The target was a Macro domain-containing protein.

Target sequence (residues cited without a prefix): MKYKEEVKDLFSVSEDYYFAHCISADFGMGKGIVVEFNKRFDMKHILQRKYPEYAKHFMDCKISGDCILEGRVLNLITKERYFHKPTLAAMKAALQKMKEICERESIYKIAMPTIGAGLDRLKWEDVATQIKNVFEDTEIEILVCKLK

Starting antibody Fv (heavy chain H: and light chain L:, each numbered sequentially): VH: EVQLQESGPSLVKPSQTLSLTCSVTGDSVTDEFWSWIRKFPGNKLEYMGYIDRDGDTIYHPSLKSRISITRDTSKNQYYLQLNSVTTEDTATYYCARIPLDYWGQGTSVTVSS VL: DIVLTQSPATLSVTPGDSVSLSCRASQSVGNELHWYQQKSHESPRLLIKYVDELQSGIPSRFSGSGSGTDFTLSINSVETEDFGMYFCQQADEGDQTFGGGTKLEIK

Folding the sequences together gives this model.
Amino acid sequence: MKYKEEVKDLFSVSEDYYFAHCISADFGMGKGIVVEFNKRFDMKHILQRKYPEYAKHFMDCKISGDCILEGRVLNLITKERYFHKPTLAAMKAALQKMKEICERESIYKIAMPTIGAGLDRLKWEDVATQIKNVFEDTEIEILVCKLK
Amino acid sequence: EVQLQESGPSLVKPSQTLSLTCSVTGDSVTDEFWSWIRKFPGNKLEYMGYIDRDGDTIYHPSLKSRISITRDTSKNQYYLQLNSVTTEDTATYYCARIPLDYWGQGTSVTVSS
Amino acid sequence: DIVLTQSPATLSVTPGDSVSLSCRASQSVGNELHWYQQKSHESPRLLIKYVDELQSGIPSRFSGSGSGTDFTLSINSVETEDFGMYFCQQADEGDQTFGGGTKLEIK
Repeated sequence: MKYKEEVKDLFSVSEDYYFAHCISADFGMGKGIVVEFNKRFDMKHILQRKYPEYAKHFMDCKISGDCILEGRVLNLITKERYFHKPTLAAMKAALQKMKEICERESIYKIAMPTIGAGLDRLKWEDVATQIKNVFEDTEIEILVCKLK
Repeated sequence: EVQLQESGPSLVKPSQTLSLTCSVTGDSVTDEFWSWIRKFPGNKLEYMGYIDRDGDTIYHPSLKSRISITRDTSKNQYYLQLNSVTTEDTATYYCARIPLDYWGQGTSVTVSS
Repeated sequence: DIVLTQSPATLSVTPGDSVSLSCRASQSVGNELHWYQQKSHESPRLLIKYVDELQSGIPSRFSGSGSGTDFTLSINSVETEDFGMYFCQQADEGDQTFGGGTKLEIK
């Protein structure tokens, strides 16, 4: 794998990048960078229409973490509700699902923000370690775009 | 156990700012999402908005121009300010933790000259 | 805006009766439909979350059902402590709305 962190606008990356970001199973997108994903891609509306019972399914089946690819966006599902905090175990499970999707769909370049920080209260160093561990045996390029 | 308690004036004059305090015990204002709800005469409930654990806010669109929700993490309190009140803002005001599983006792506010 | 319409506005019953309270949404709300009870001089209390999940500590005589736009709160064998207001709520993260309420009162 190739791993790089840069101070860069996430949405300025070349068109051969897929985006990754974290969301909740209820598709809450009212705060943080997910607002921009929703604005640019209409993501909340699309996910709600395609997966109208997803939050109930996630909860009833006790899914630890998941990933939904929609267009160029890999939506990492790390928690049930927008006001919850994920665990590192949920983050790892979501990243593993993302890896499976990328292998199946031949995705080799992923751009993401510092996922799991802020409202989610995960330490970036722990999340970055998980990303490197999950993708270490792949040819996938991971670009982490940090704000100034 | 989580407990919330509203405090503030029971009477406010039209055009003034309504200011309320929610005191929280058994939980931290930096660990959860905290909301304000009001109940009008006639039993209509209105959701007003919330403050998240980073201190950022989301307001109901109908109130966005007049409302401010803030916090003081050292006092473990969060606050409602509602500007330019009218008699139509007369209500019982509640603070509540999202997902509305814990509510304060409510405080009755009358807007009258 | 999603409008929640509760009916009837008032329901007069004798203790021991079984009742159903209706909540109709102006558009589909998925499973984001919750029910609250408010007795005189008390705060609202969460009864049912996600249409049909009973909140911890709530008696099993309460149940929820429905899908899409039509939802029901049922009380099997009403007890004297059940009289008061009942509200439905749709809980989208930034645009939450409540129904107008149903008053459950003694006949």

All structures and binding effects were predicted by computation, and none was measured.

## Mutant 1

With H:D31->E and H:P99->A, the binder was predicted to hold the target more firmly than the starting sequence did. In CDR-H1, H:D31 had only grazed K85, whereas the longer glutamate formed a salt bridge with it. In CDR-H3, alanine lay against F83 as proline had. Elsewhere, H:I98 gained contact with Y82 and L:D52 paired with K56, while H:R53 and H:D54 lost hydrogen bonds to the backbones of H84 and L119, respectively. The new charge pairs plausibly helped, though neither change was tested alone. Both entered the parent sequence.

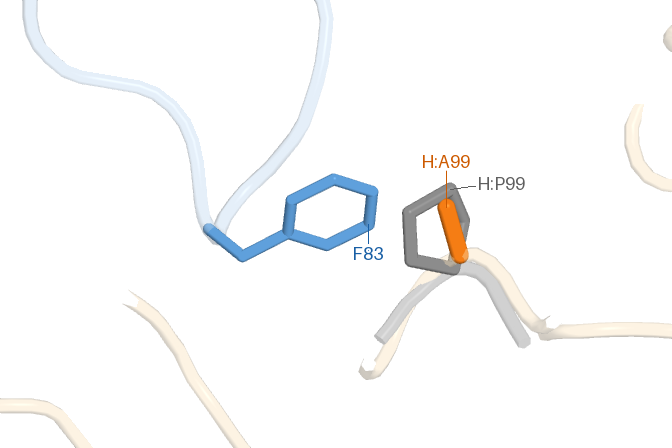
H:P99->A beside target F83, with the old side chain in gray, the new one in orange and the target in blue. Each close-up shows one of several predicted models, with close polar atoms joined by dashes; only those that persist from model to model count as bonds in the text.

## Mutant 2

When the parent sequence underwent H:I98->F and L:D92->Q, the complex was expected to form far less readily. No reliable binding geometry emerged. H:I98 had rested against Y82 and F83, where a rigid ring may not fit. In CDR-L3, L:D92 had formed a salt bridge with K44, which neutral glutamine cannot make. Either change could have been responsible, and both were dropped.

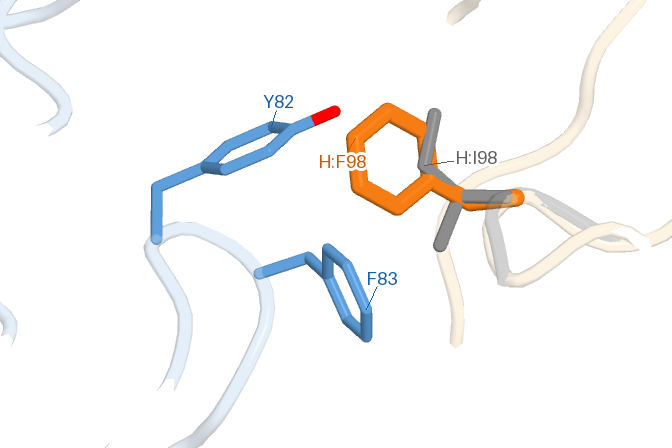
H:I98->F overlaid on the parent's pose, with target Y82 and F83.

## Mutant 3

The predicted consequence of H:Y50->S and H:D54->E, both in CDR-H2, was a large loss of binding. The binder could not be placed with confidence. Serine is too small to replace the ring of H:Y50 against Y82. H:D54 had touched L119 and paired with R121, and glutamate, although equally charged, might have overshot that position. The parent sequence was kept.

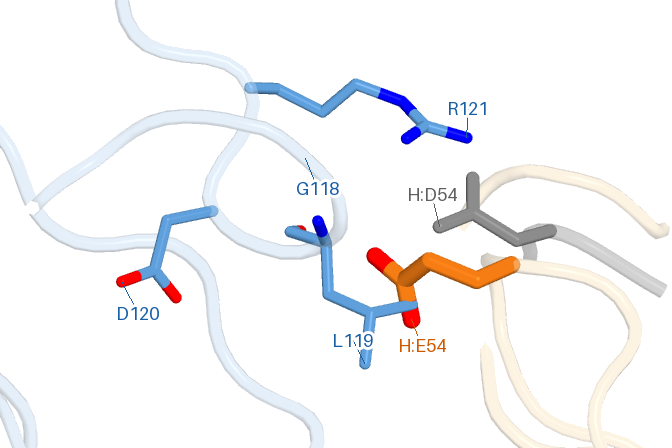
H:D54->E superimposed on the parent's pose, with target G118, L119, D120 and R121.

## Mutant 4

The mutant carrying H:R53->P and L:D52->L showed reduced computed binding. In CDR-H2, H:R53 had hydrogen-bonded to the backbones of F83 and L119, lain against K85, L119 and R121, and bonded to R121 through its own backbone. Proline, which has no hydrogen-bond donor, retained only the L119 contact. In CDR-L2, leucine gave up the salt bridge to K56 and scarcely reached that residue. H:D52 also left L119, while H:E31 gained a backbone hydrogen bond with K85. The lost polar contacts probably outweighed that gain, and neither change was retained.

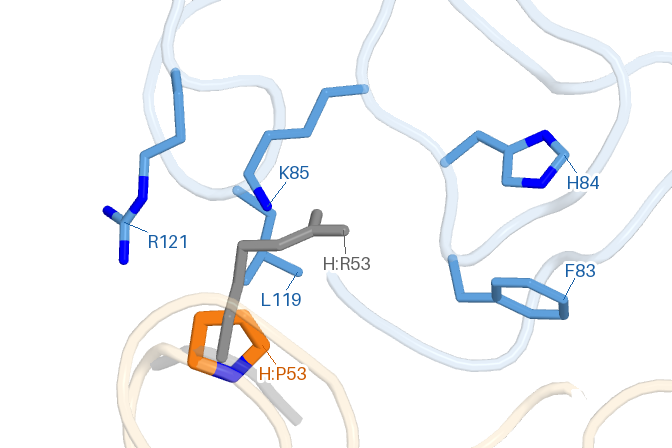
H:R53->P among target F83, H84, K85, L119 and R121.

## Mutant 5

Against the parent sequence, H:R53->I with L:E32->L was predicted to bind far worse. There was no dependable pose to inspect. In CDR-L1, L:E32 had formed a salt bridge with R81 but also sat near the like-charged D26, so leucine removed both an attraction and a repulsion. Isoleucine, like proline, could not supply the side-chain hydrogen bonds of H:R53, a possible common cause with mutant 4. The pair was discarded.

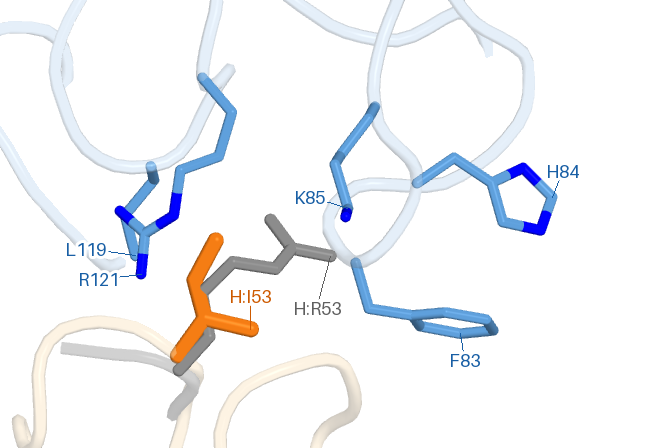
H:R53->I laid over the parent's pose, with target F83, H84, K85, L119 and R121.

## Mutant 6

With H:I58->L and L:D92->N, the modelled binder held the target much less firmly. In CDR-H2, H:I58 had covered G30 and K31, but leucine made no consistent contact in this complex. Asparagine reduced the K44 salt bridge to a hydrogen bond. H:D52, H:R53 and H:D54 all lost their packing against L119, and L:E53 came near the like-charged D60, although H:R53 regained its bond to H84. These scattered effects suggested a shift of the whole binder, perhaps after its hold on K44 weakened. The parent sequence stood.

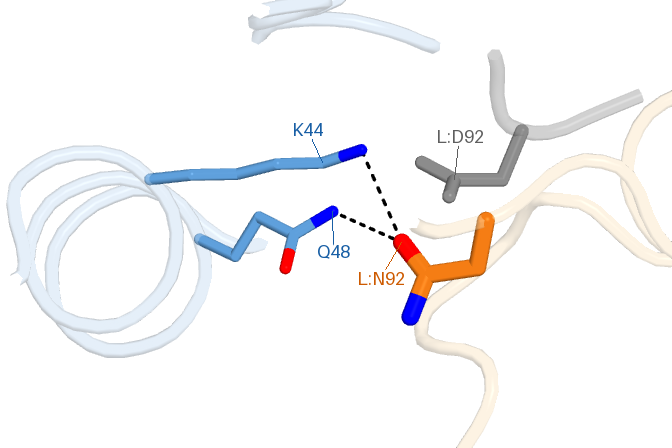
L:D92->N next to target K44 and Q48.

## Mutant 7

After L:G30->D and L:N31->D in CDR-L1, the complex was predicted to form much less readily. No convincing pose was found. L:G30 had just brushed P52, and L:N31 had lain against A55 and K56. Although K56 is positive, the target's acidic E53 is nearby and may have repelled the adjacent carboxylates. Replacing glycine could also have strained the loop. Neither change was kept.

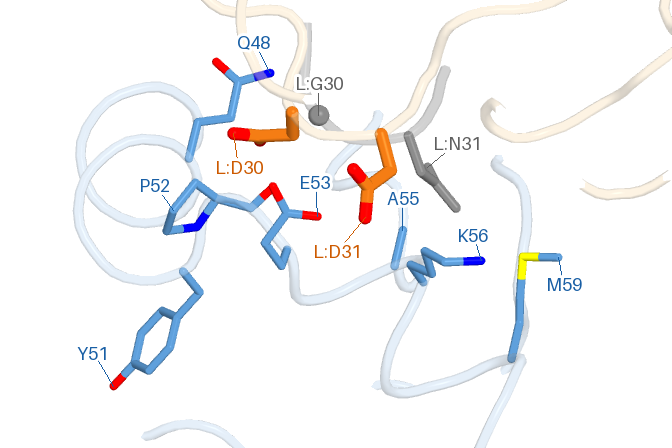
L:N31->D and L:G30->D mapped onto the parent's pose, with target Q48, Y51, P52, E53, A55, K56 and M59.

## Mutant 8

For H:I98->L with L:A91->P, the computed result was a loss in complex formation. Leucine still met Y82 and F83. In CDR-L3, proline leaned on R81 in place of alanine's backbone hydrogen bond to it, and H:E31 gained a salt bridge with R121. These contacts did not clearly explain the decline. Together with mutant 2, the result hinted that isoleucine's shape mattered at H:98. The parent sequence was unchanged.

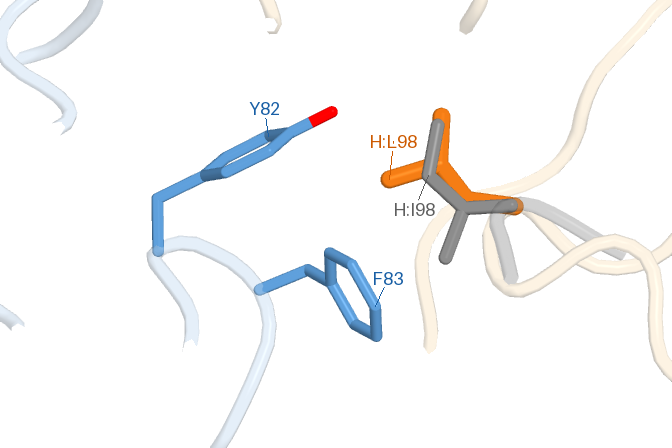
H:I98->L against target Y82 and F83.

## Mutant 9

The L:H34->W and L:A91->P mutant showed improved predicted binding. This time proline both packed against R81 and preserved the backbone hydrogen bond. Tryptophan in CDR-L1 had as little contact with R81 as histidine, so any effect was probably indirect. H:Y50 and H:D52 gained contact with K31, and L:N31 with E53, while L:Y50 let go of R81 and H:R53 stopped packing against L119. Since mutant 8 shared the proline, either H:I98->L had hurt there or tryptophan helped here, or both. The two changes joined the parent sequence.

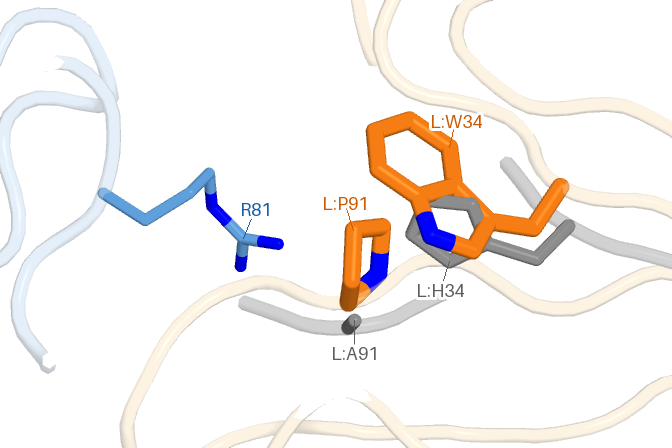
L:A91->P and L:H34->W near target R81.

## Mutant 10

Relative to the new parent sequence, H:R53->I with the reversion H:A99->P was computed to be far worse. Isoleucine stayed against K85 and R121 but lost the hydrogen bonds to F83, L119 and R121. Proline touched F83 as alanine had. H:D52 left L119, while L:E32 moved from D26 and A55 into a salt bridge with R81, and L:E93 reached G28. Every replacement of H:R53 had accompanied a decline, suggesting that its hydrogen bonds were worth the proximity to positive K85. Both changes were set aside.

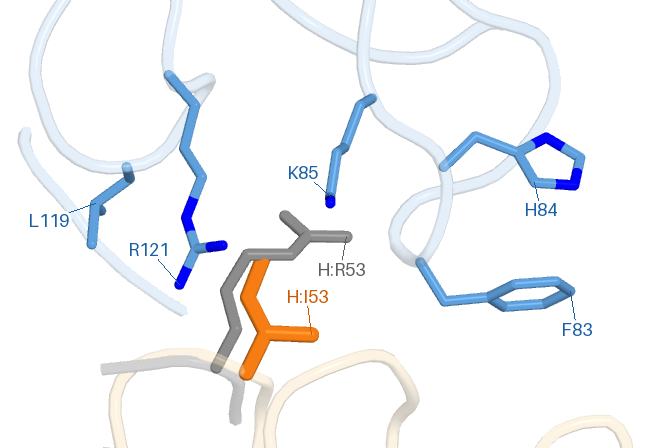
H:R53->I surrounded by target F83, H84, K85, L119 and R121.

## Mutant 11

With L:D52->L and L:P91->L, the binder was expected to hold the target far less firmly. Its position could not be settled. As in mutant 4, leucine at L:52 removed the charge that paired with K56. At L:91, a bulkier and more flexible residue may have disturbed the loop's fit against R81. The parent sequence remained in place.

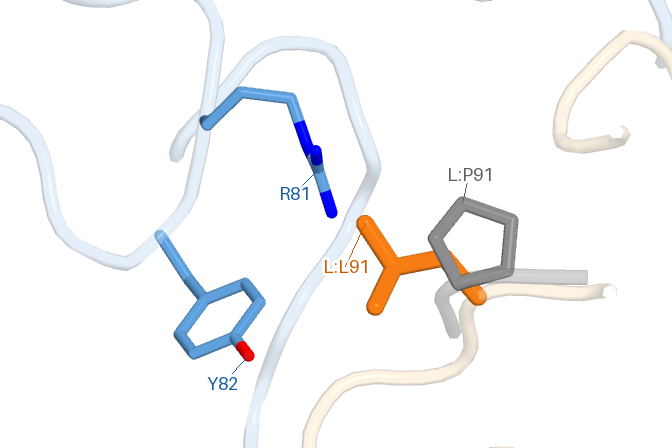
L:P91->L overlaid on the parent's pose, with target R81 and Y82.

## Mutant 12

When the binder underwent H:T57->N and L:Y50->W, the complex was predicted to form about as readily. H:57 in CDR-H2 remained at the fringe of K31. In CDR-L2, tryptophan kept tyrosine's contacts with A55, K56 and M59, but traded the packing and hydrogen bond at E80 for contact with R81 and a backbone hydrogen bond with K56. L:E32 drew away from D26 and A55. This patch appeared to accept either aromatic ring, and the changes were not carried forward.

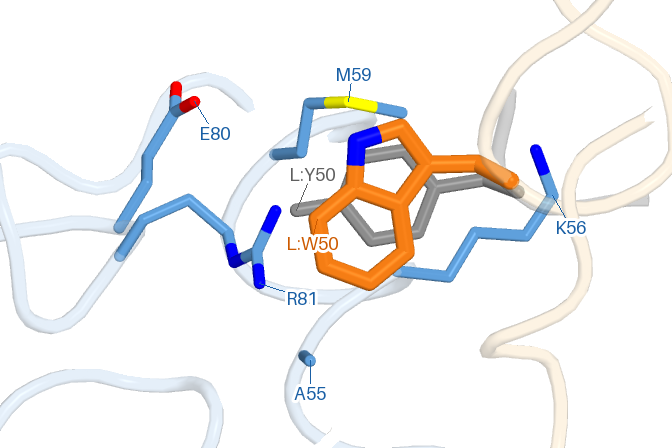
L:Y50->W with target A55, K56, M59, E80 and R81.

## Mutant 13

The modelled effect of H:I58->L with L:E32->L was a gain in binding. Here H:L58 kept the contacts with G30 and K31. In this parent, L:E32 touched A55 and sat near D26 with no compensating salt bridge, so leucine, which packed against D26, plausibly relieved a repulsion. L:D92 gained a hydrogen bond to Q48, and L:E93 settled against G28 and G30. H:R53 no longer approached the charge of K85, while H:D52 lost packing against K31 and L:E53 against M59.

These changes had appeared separately in mutants 5 and 6, which cast suspicion on their partners there, H:R53->I and L:D92->N, though the parent had also changed since. Both leucines were adopted.

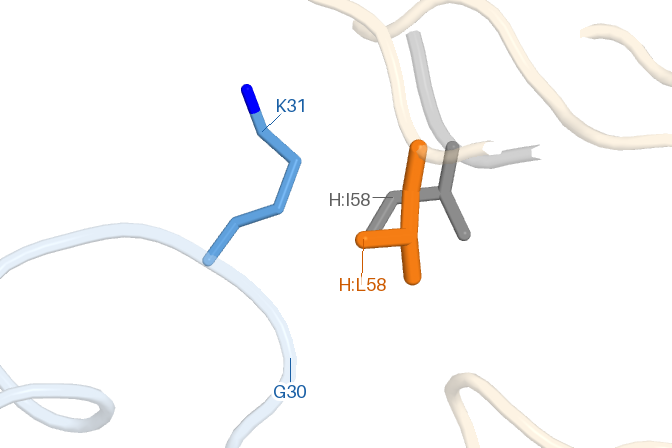
H:I58->L beside target G30 and K31.

## Mutant 14

The H:D56->E and L:D52->N mutant showed essentially unchanged predicted binding. In CDR-H2, H:D56 had hardly reached K31, and glutamate formed a salt bridge with it. At L:52, the K56 salt bridge became a hydrogen bond. The effects may have cancelled, or both may have been small. The parent sequence was retained.

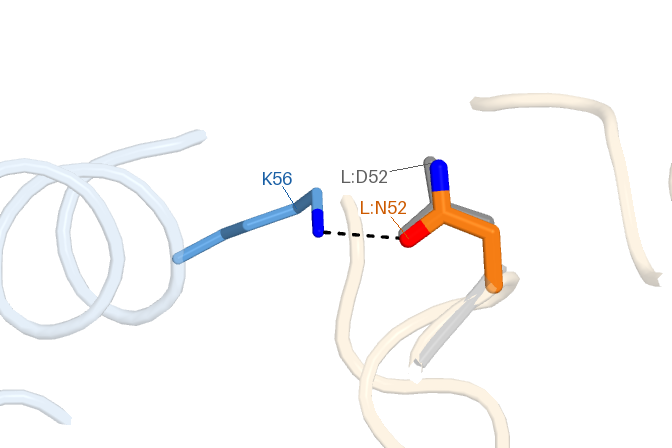
L:D52->N facing target K56.

## The resulting design

Mutant 13 was the best overall, with a confidently modelled interface and far better predicted binding than the start. It carried H:D31->E, H:I58->L, H:P99->A, L:E32->L, L:H34->W and L:A91->P.

Final sequence: VH: EVQLQESGPSLVKPSQTLSLTCSVTGDSVTEEFWSWIRKFPGNKLEYMGYIDRDGDTLYHPSLKSRISITRDTSKNQYYLQLNSVTTEDTATYYCARIALDYWGQGTSVTVSS VL: DIVLTQSPATLSVTPGDSVSLSCRASQSVGNLLWWYQQKSHESPRLLIKYVDELQSGIPSRFSGSGSGTDFTLSINSVETEDFGMYFCQQPDEGDQTFGGGTKLEIK

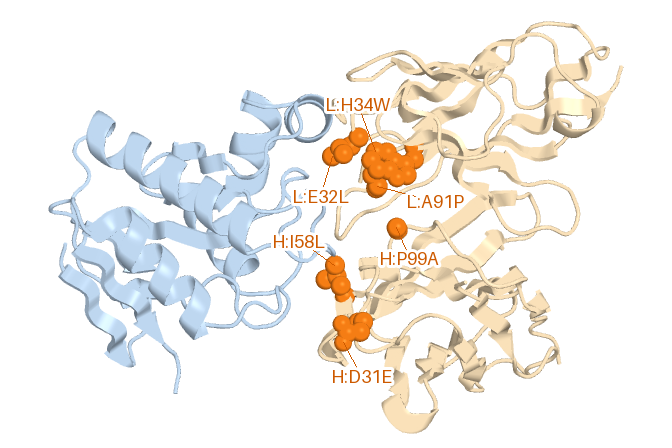
The final complex, with the target in pale blue, the binder in pale orange and side chains that differ from the start as orange spheres.

## What the predictions favored

Because changes came in pairs, these preferences were inferred. The predictions favored aromatic and compact nonpolar side chains around Y82 and F83, supplied by H:F33, H:Y50, H:I98 and H:A99. They favored arginine at H:53, bonding to the backbones of F83, H84 and L119, and acids facing the target's basic residues: H:E31 for K85, H:D52 for K31, H:D54 for R121 and L:D92 for K44.

Elsewhere, the preferred design placed L:E93 against the backbone of M29 and G30, proline at L:91 against R81, and leucines at H:58 over G30 and K31 and at L:32 beside D26. An aromatic residue at L:50 suited A55, K56 and M59, and aspartate or asparagine at L:52 suited K56.

The predictions argued against replacing H:R53 with a nonpolar residue, neutralizing L:D92, reshaping H:I98, putting leucine at L:52 or L:91, pairing serine at H:50 with glutamate at H:54, and crowding CDR-L1 with acids near the target's D26 and E53.